# A helical minibinder against an MD-2-related lipid-recognition protein

The surface covered by this binder is a largely hydrophobic stretch of strand and loop, with exposed backbone groups and a few charged side chains around it. It belongs to an MD-2-related lipid-recognition domain-containing protein from Neoptera. Structures and binding effects alike are computed here, so laboratory measurements might tell a different story.

Target sequence: MSPINLLALVSFAVLLTATQATKVRKCSTFNGEIAADAISISACDGPPCKLRKKSEVLVNIKFTPETDIEKIVTTVNMKLLGIPFPFIGVDGTSACDKIFESDGKTKANCPLVKGKEYLYQNTFKVLEIYPNVKGVVHWGLHDPTTDKDASCFEILVRII

Starting binder sequence: ETEDEFEENVKKIKEFVKKNPKQAKRLYKWIKKAIKYYKENPTPKSKELVKRIERLLPAHKKFLEEEAKKQ

Modelled complex:
């Protein structure tokens, strides 16, 4: 096996693992589309996503607004016992300063333009007080002006 | 919230406390923080949610106390 073929195989495998999208389910209340490669959650092979306490989780969301957006906030909770419990410190916070243009390097900030692709990038800390349970996490990018989501997904999560 | 839904959730809490007492105590602490968060950021939807959560708290606390006495 030539050195060139081995390097190509290793490089291809590294690129795939570094950019692996996370398989998610669209929220039932979200009418838009979520591309197969739109969502990436760090250290997540697929559902259930294992979220280790005291760690930080990197979340990437690629989305294309269907309307102009002046303000956008996150809605992040885990449904347990029929009740959505907020991820405090993330839920209800502005997403505007976490929005990048599609290159992932140029800050876009609000307002956002209809039909233009953006990348939301943020981290959050998995708090030690969270129970070791499985639950469905809801993650939305919500426009409070229109009361509609620019993106919304759900995924089964296990807190470890 | 119906009375049947309330009673079902009380049963789920009791089962959770029995199976996972340490985790059920962590959930209780998270619930209290969630109530504080929602009261500081009220919306019509969150006001209804707080009513549902607060109604369950006495049972959750009671089950945790009962489980702690068995240790």
């Amino acid at each position: 096996m030539s050195p060139i073929n081995l390097l190509a195989l290793v490089s291809f495998a590294v690129l795939l693992t570094a950019t692996q999208a996370t398989k998610v389910r669209k929220c039932s209340t979200f009418n838009g589309e979520i591309a197969a490669d739109a969502i990436s959650i760090s250290a997540c092979d697929g559902p259930p996503c294992k979220l280790r306490k005291k760690s930080e989780v990197l979340v990437n969301i690629k989305f294309t607004p269907e309307t102009d957006i002046e303000k956008i906030v996150t809605t992040v909770n885990m449904k347990l016992l029929g009740i959505p419990f907020p991820f405090i410190g993330v839920d209800g916070t502005s997403a505007c300063d976490k929005i990048f243009e599609s290159d992932g390097k140029t800050k876009a900030n609000c307002p956002l333009v209809k039909g233009k692709e953006y990348l939301y990038q943020n981290t959050f800390k998995v708090l030690e007080i969270y129970p070791n349970v499985k639950g469905v996490v809801h993650w939305g990018l919500h426009d409070p002006t229109t009361d509609k989501d620019a993106s919304c997904f759900e995924i089964l999560v296990r807190i470890i | 919230e119906t009375e049947d839904e309330f009673e079902e959730n009380v049963k789920k809490i009791k089962e959770f406390v029995k199976k996972n007492p340490k985790q059920a105590k962590r959930l209780y602490k998270w619930i209290k923080k969630a109530i504080k968060y929602y009261k500081e950021n009220p919306t019509p939807k969150s006001k209804e949610l707080v009513k549902r959560i607060e109604r369950l708290l006495p049972a959750h606390k009671k089950f945790l106390e009962e489980e702690a006495k068995k240790q």

One part of the target site runs from L80 to D91 and includes the nonpolar side chains L81, I83, P84, F85, P86 and I88. The other is the loop from E128 to V133. The binder's second helix spans both, while its first helix lies against target L81 and V133 and its third covers target G82 to P84. The binder has 71 residues, so all higher numbers belong to the target.

Each step is made on the working design, the best variant up to that point, and is compared with it.

## 1. A34R

Binder A34, in helix 2, rests its methyl group on target P86. With arginine in its place, predicted binding is essentially unchanged.

R34 reaches target F85 and I88 and hydrogen-bonds to the backbone of P86, while binder K12 loses touch with L81. The gains may simply offset the cost of ordering a long, flexible side chain. The working design keeps alanine.

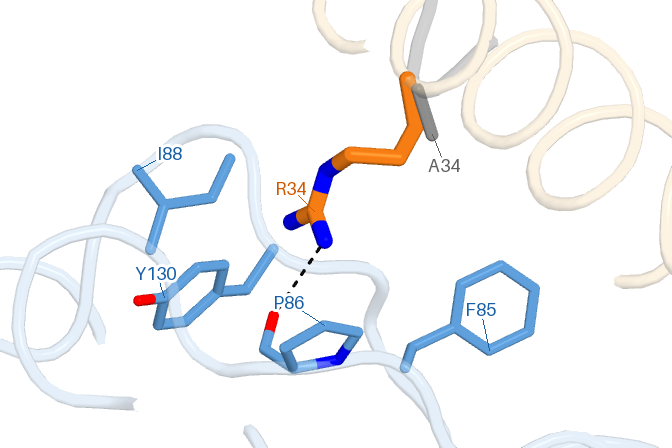
A34R near target F85, P86, I88 and Y130, with the earlier binder superposed on the new pose, the old side chain gray, the new one orange and the target residues blue. In every panel, a dashed line is a polar contact in that particular model; the text goes by what most predictions agree on, which may be fewer bonds.

## 2. Y38I

One turn along helix 2, Y38 also lies against target P86. Exchanging it for isoleucine is predicted to weaken binding.

The variant cannot be placed reliably on the target, so its contacts are unknown. A short, branched side chain may be a poor substitute for an aromatic ring, a common partner for proline. Y38 stays.

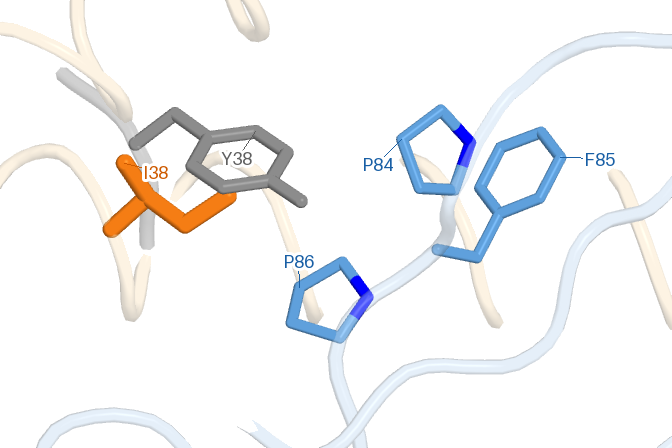
Y38I beside target P84, F85 and P86.

## 3. I31R

I31 in helix 2 touches the ring of target F85. The arginine variant is predicted to bind more tightly and becomes the working design.

R31 still meets F85, and binder R52 gains contact with I83. Arginine's methylene groups and flat guanidinium can both lie against an aromatic ring, and its flexible chain may fit here more easily than β-branched isoleucine.

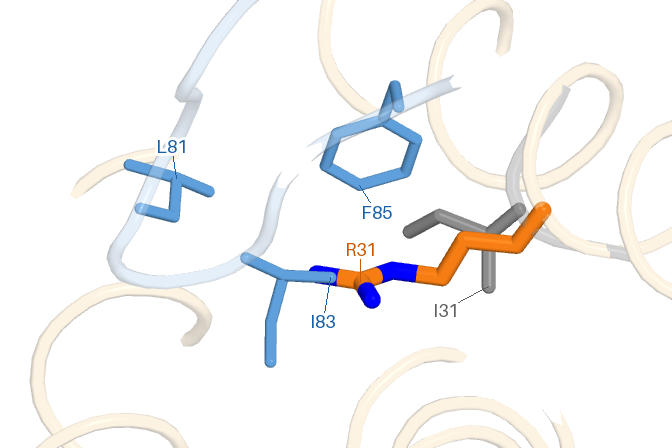
I31R with target L81, I83 and F85.

## 4. W30Q

W30 in helix 2 bridges both parts of the site, touching target L80, F85, P86, Y130 and P131 and hydrogen-bonding to the P86 backbone. On mutation to glutamine, predicted affinity decreases sharply.

No dependable bound arrangement emerges. Glutamine can donate a hydrogen bond, but it lacks the broad indole surface that probably holds this junction together. Tryptophan is retained.

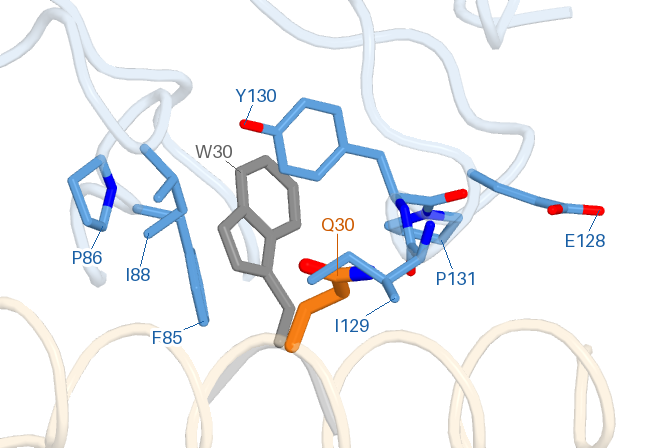
W30Q, superposed on the earlier design's pose, among target F85, P86, I88 and E128 to P131.

## 5. K33E

K33 in helix 2 lies along target I129. Reversing its charge with glutamate is predicted to strengthen binding greatly, and the mutation is carried forward.

E33 touches the same isoleucine, and binder R26 adds a contact with Y130. These small changes do not account for so large an effect. One possibility is that glutamate eases repulsion on a helix rich in lysine and arginine while keeping enough chain length to cover I129.

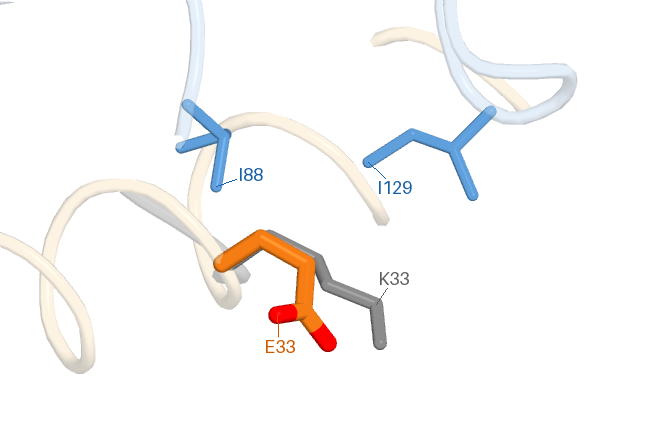
K33E next to target I88 and I129.

## 6. R31M

R31, the helix 2 residue resting on target F85, is changed to methionine. The mutation is predicted to be neutral, and arginine remains.

M31 keeps the F85 contact. Around target L81, binder N9 and I13 engage as F16 and L27 withdraw, and binder Q23 no longer lies against P131. Since an uncharged residue does about as well, a flexible, unbranched chain probably matters more here than positive charge.

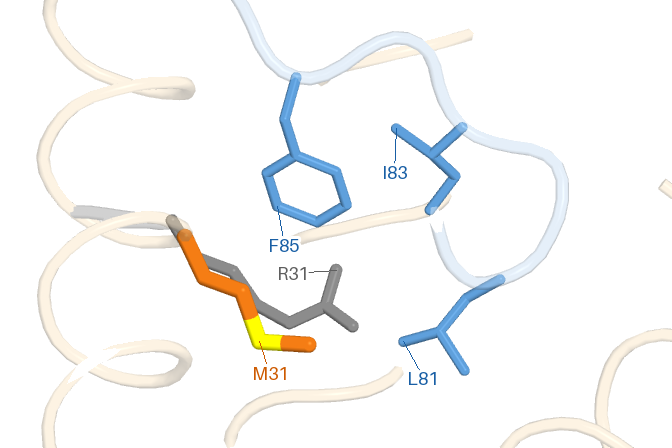
R31M with target L81, I83 and F85.

## 7. A34W

The small A34, in contact with target P86, is replaced by tryptophan. This variant is predicted to bind far more weakly and is set aside.

W34 touches F85, P86 and I88 and hydrogen-bonds to the P86 backbone. However, binder W30 loses its own bond to that backbone, L27 leaves F85, and R26 leaves Y130. The rigid ring seems to win its contacts at its neighbors' expense, whereas the arginine of step 1 can presumably bend out of the way.

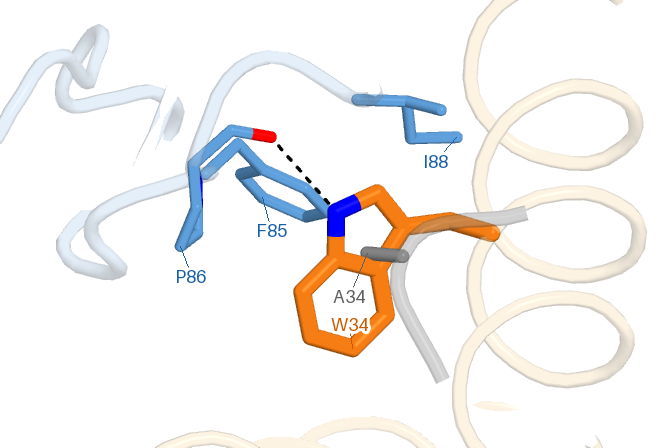
A34W beside target F85, P86 and I88.

## 8. W30Y

Tyrosine takes the place of W30, which spans target L80, F85, P86, Y130 and P131. Predicted binding is greatly reduced, so the working design keeps W30.

Y30 holds on to F85 and Y130 but trades L80 and P131 for I88 and I129, hydrogen-bonding to the backbones of P86 and I88. Contacts also shift elsewhere, with binder F16 leaving V133 and L27 moving from L81 to L80. The new hydrogen bonding apparently cannot make up for the size and shape of the indole.

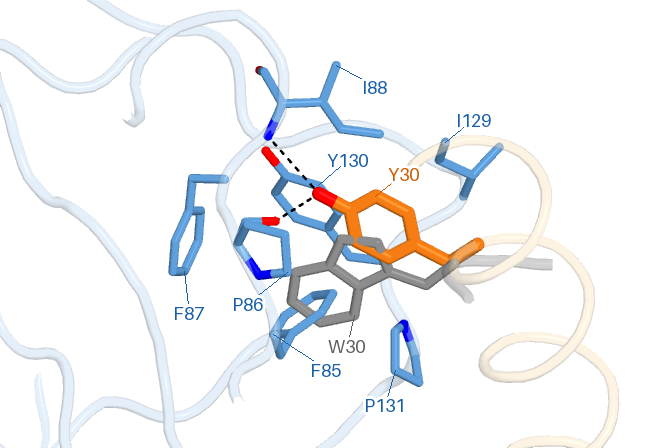
W30Y among target F85 to I88 and I129 to P131.

## 9. E33D

E33 lies against target I129, and aspartate shortens it by one methylene group without altering its charge. The change is predicted to be strongly deleterious.

D33 still touches I129, so the contacts offer no explanation. Negative charge alone is evidently insufficient, and aspartate's shorter reach and lower helix propensity are both plausible causes. Glutamate stays.

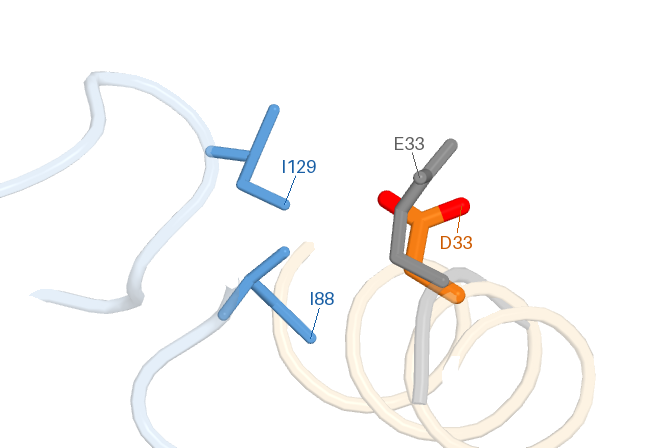
E33D next to target I88 and I129.

## 10. E33K/Y38T

Two helix 2 residues change together: E33, which touches target I129, and Y38, which in the working design meets P86 and hydrogen-bonds to D91. Predicted affinity decreases steeply, and neither mutation is kept.

K33 remains on I129, but T38 only grazes P86 and makes no bond to D91. Binder Y37 also loses P86. Steps 2 and 5 suggest that both mutations contribute, although their shares cannot be separated.

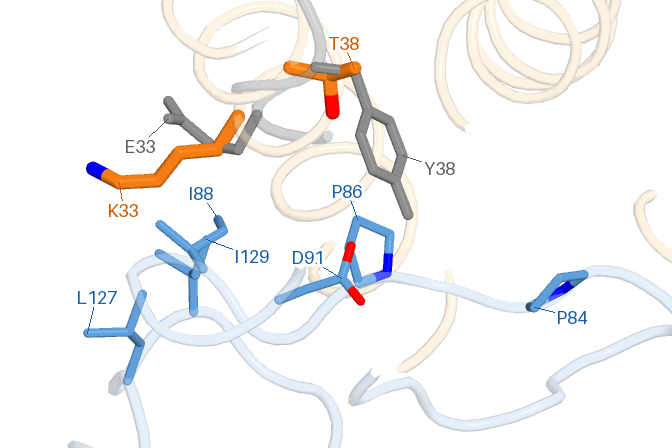
E33K/Y38T with target P84, P86, I88, D91, L127 and I129.

## 11. A34S

Serine adds a hydroxyl group to A34, which sits on target P86. Predicted binding is improved, and S34 enters the working design.

The P86 contact persists, and binder K29 now reaches I129. No hydrogen bond from serine to the target appears, so the source of the gain is unclear. A small polar group may suit the nearby target backbone without disturbing W30.

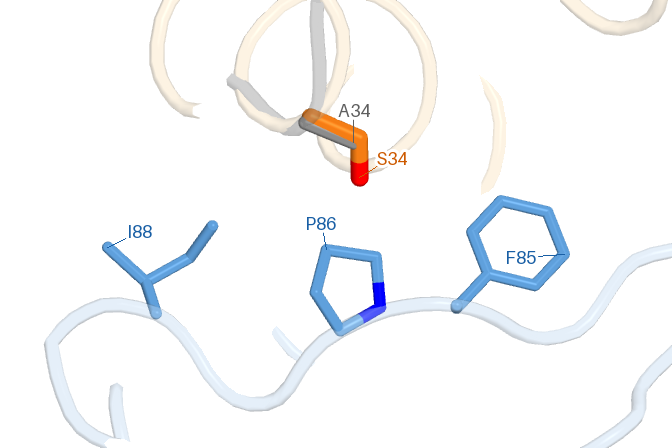
A34S beside target F85, P86 and I88.

## 12. E7Q

E7 in helix 1 has no lasting contact with the target. Removing its charge with glutamine leaves predicted affinity about the same.

Q7 likewise stays clear of the interface, which probably explains the indifference. The working design retains E7.

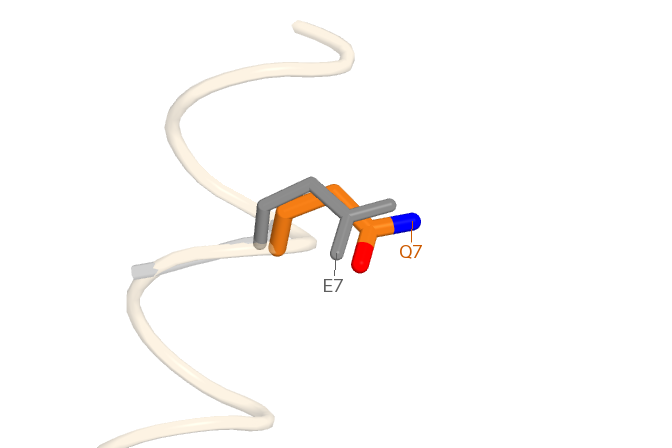
E7Q, with no target residue near enough to be shown.

## 13. L49I

L49 in helix 3 covers target I83 and P84. Substituting its isomer, isoleucine, is predicted to have little effect on binding.

I49 keeps P84 and gives up I83, suggesting that this position can spare the I83 contact as long as it remains nonpolar. Leucine stays in place.

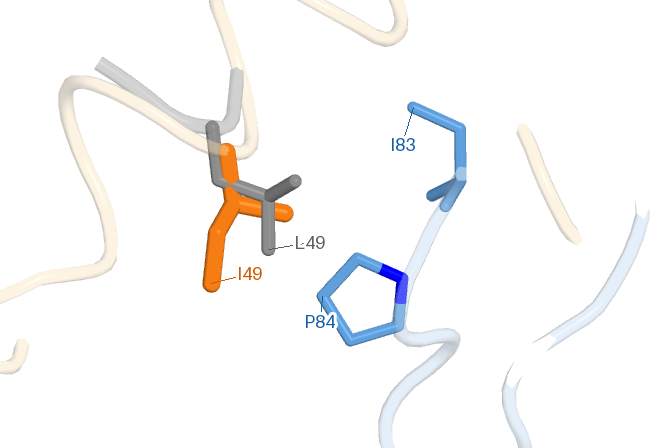
L49I against target I83 and P84.

## 14. L49E

The same leucine over target I83 and P84 is now changed to glutamate. The resulting binder is predicted to bind much more weakly and is not carried forward.

E49 touches only P84, and binder Y38 loses its hydrogen bond to D91, although L27 gains P131 and W30 gains M78. Isoleucine also loses I83, without penalty, so the likelier cost is stripping water from a carboxylate beside a nonpolar patch.

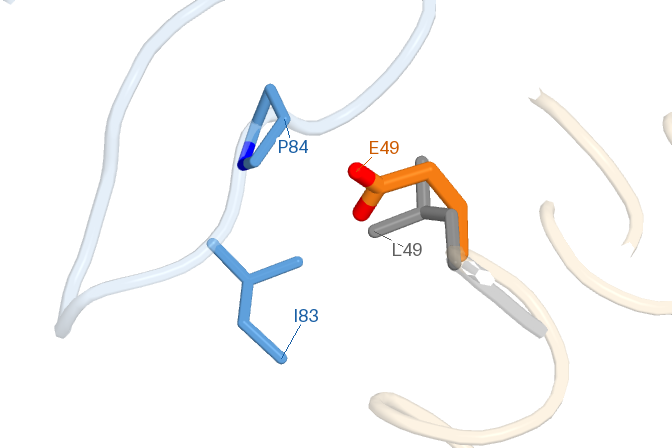
L49E against target I83 and P84.

## 15. E40D

E40, near the end of helix 2, does not steadily engage the target. Shortening it to aspartate is predicted to be neutral, and E40 is kept.

D40 finds no regular partner either. The contrast with step 9 suggests that the cost of this substitution depends on location, with a helix end outside the interface being more forgiving.

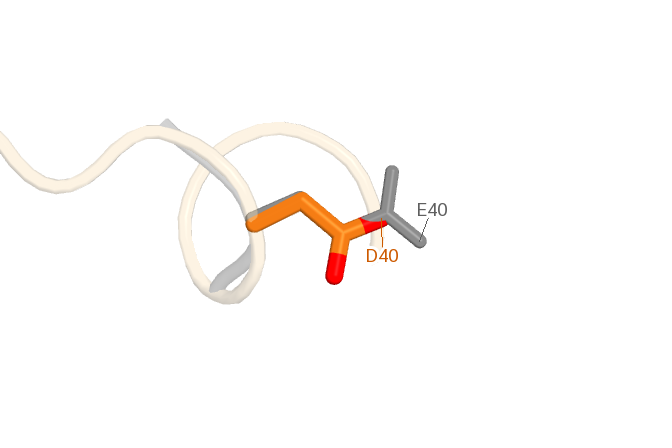
E40D, with no target residue within drawing distance.

## 16. E15K/W30Y

This step pairs a charge reversal at E15, a helix 1 residue without a stable target contact, with tyrosine at W30, the bridge between target F85 and Y130. Together they are predicted to weaken binding, and both are dropped.

K15 stays off the target. Y30 touches L80, F85, I88 and I129 to P131 and bonds to the P86 backbone, but no longer rests against that proline. Given step 8, tyrosine is the probable cause. The milder loss here cannot be credited to K15, because the working design has also acquired S34.

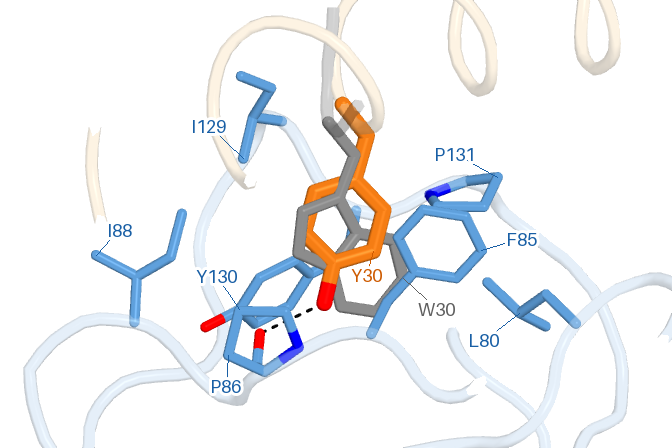
W30Y among target L80, F85, P86, I88 and I129 to P131.

## 17. R31I

R31, lying on target F85, is returned to isoleucine, now alongside E33 and S34. A large decrease in predicted affinity follows, and arginine is retained.

I31 still touches F85, but binder K29, Y37 and L49 lose I129, P86 and I83, respectively. A new salt bridge from binder K45 to target D147 and a contact between W30 and M78 do not compensate. With steps 3 and 6, this suggests that β-branching here alters how the whole binder sits.

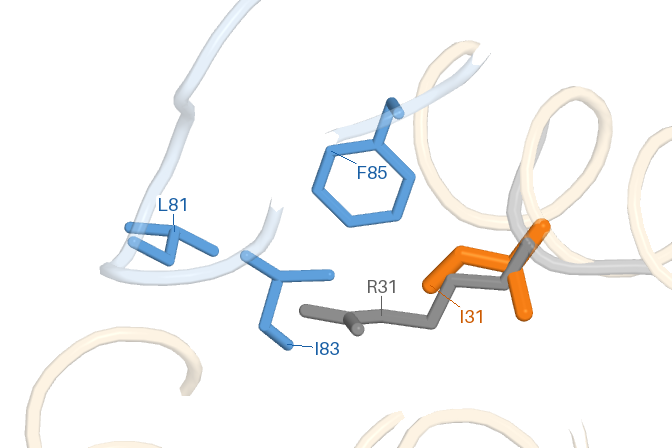
R31I with target L81, I83 and F85.

## 18. I13M/R52Y

I13 in helix 1 only brushes target L81, while R52 in helix 3 lies on I83 and hydrogen-bonds to the G82 backbone. Changing them to methionine and tyrosine is predicted to be highly deleterious, and the working design stands.

M13 remains marginal, and Y52 keeps I83 without the bond to G82. Binder K12, Y37 and L49 also lose contacts. The missing hydrogen bond is a plausible cause, but neither mutation is tested alone.

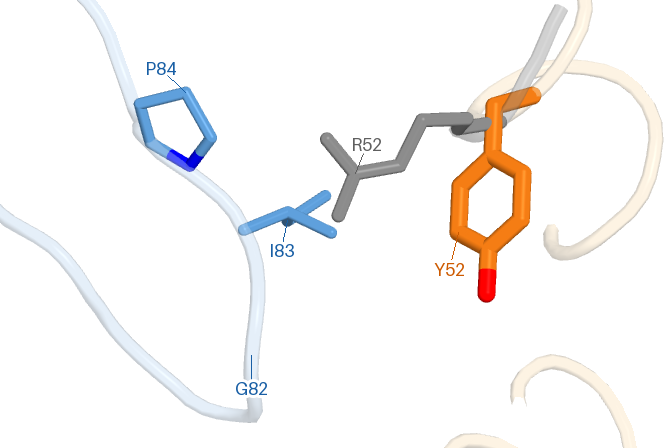
R52Y beside target G82, I83 and P84.

## 19. Y38W/I53H

Y38 in helix 2 touches target P86 and bonds to D91, and binder I53 in helix 3 touches I83. With tryptophan and histidine in their places, the binder is predicted to bind more tightly, and both are adopted.

W38 preserves the tyrosine's interactions. H53 keeps I83, adds F85 and hydrogen-bonds to the P84 backbone. Elsewhere, binder N9, L27 and W30 gain G82, P131 and M78, respectively, while L49 loses I83. Both new rings combine a flat face with a hydrogen-bond donor, which may suit this surface, but the gain can be assigned only to the pair.

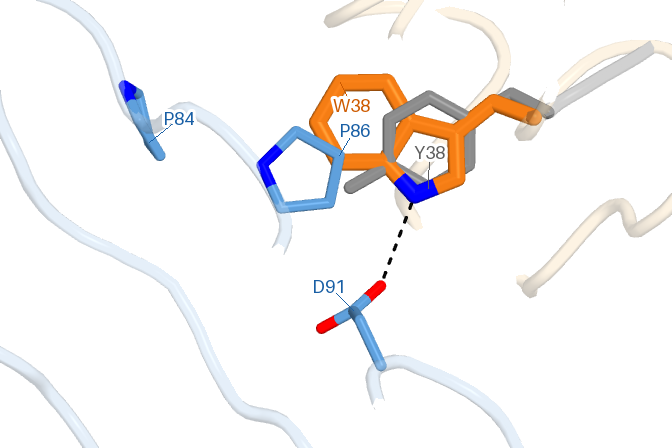
Y38W near target P84, P86 and D91.

## The final design

The best design of the series carries I31R/K33E/A34S/Y38W/I53H. It is predicted to bind far more tightly than the starting binder, and its interface is modelled with confidence.

Final binder sequence: ETEDEFEENVKKIKEFVKKNPKQAKRLYKWRKESIKYWKENPTPKSKELVKRHERLLPAHKKFLEEEAKKQ

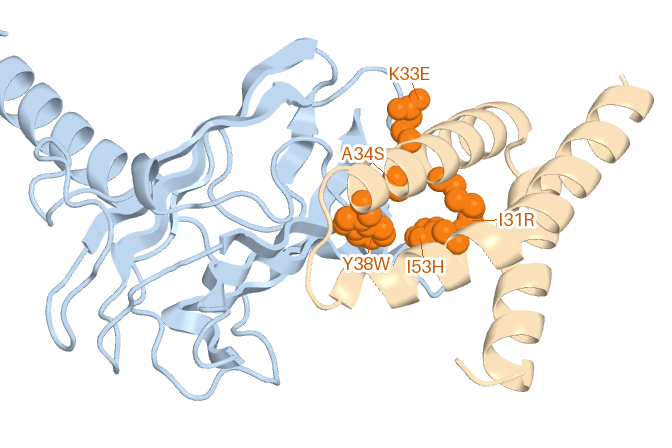
The final complex, with the target pale blue, the binder pale orange and the side chains that differ from the start shown as orange spheres.

## What this target wants from a binder

The predictions favor an interface built on helix 2, with tryptophan at position 30 joining the target's F85 and P86 to its Y130 loop. Around this anchor they prefer a long, unbranched residue at 31 against F85, glutamate at 33 against I129, and serine at 34 against P86. Position 38 does best with an aromatic side chain that can cover P86 and donate a hydrogen bond to D91.

On helix 3, the predictions favor leucine or isoleucine at 49 over target P84. R52 and H53 bond to the target backbone in the best design, although the evidence for each comes from paired mutations. Binder R26, L27 and Y37 also make broad contact, but no alternatives are tested. Positions 7 and 40, outside the interface, tolerate conservative changes.

The choices to avoid, as far as predicted binding goes, are glutamine or tyrosine at 30, isoleucine at 31, lysine or aspartate at 33, tryptophan at 34, a short branched residue at 38, and glutamate at 49. Extra contacts at one position are no assurance of higher predicted affinity, especially when they disturb the fit of W30.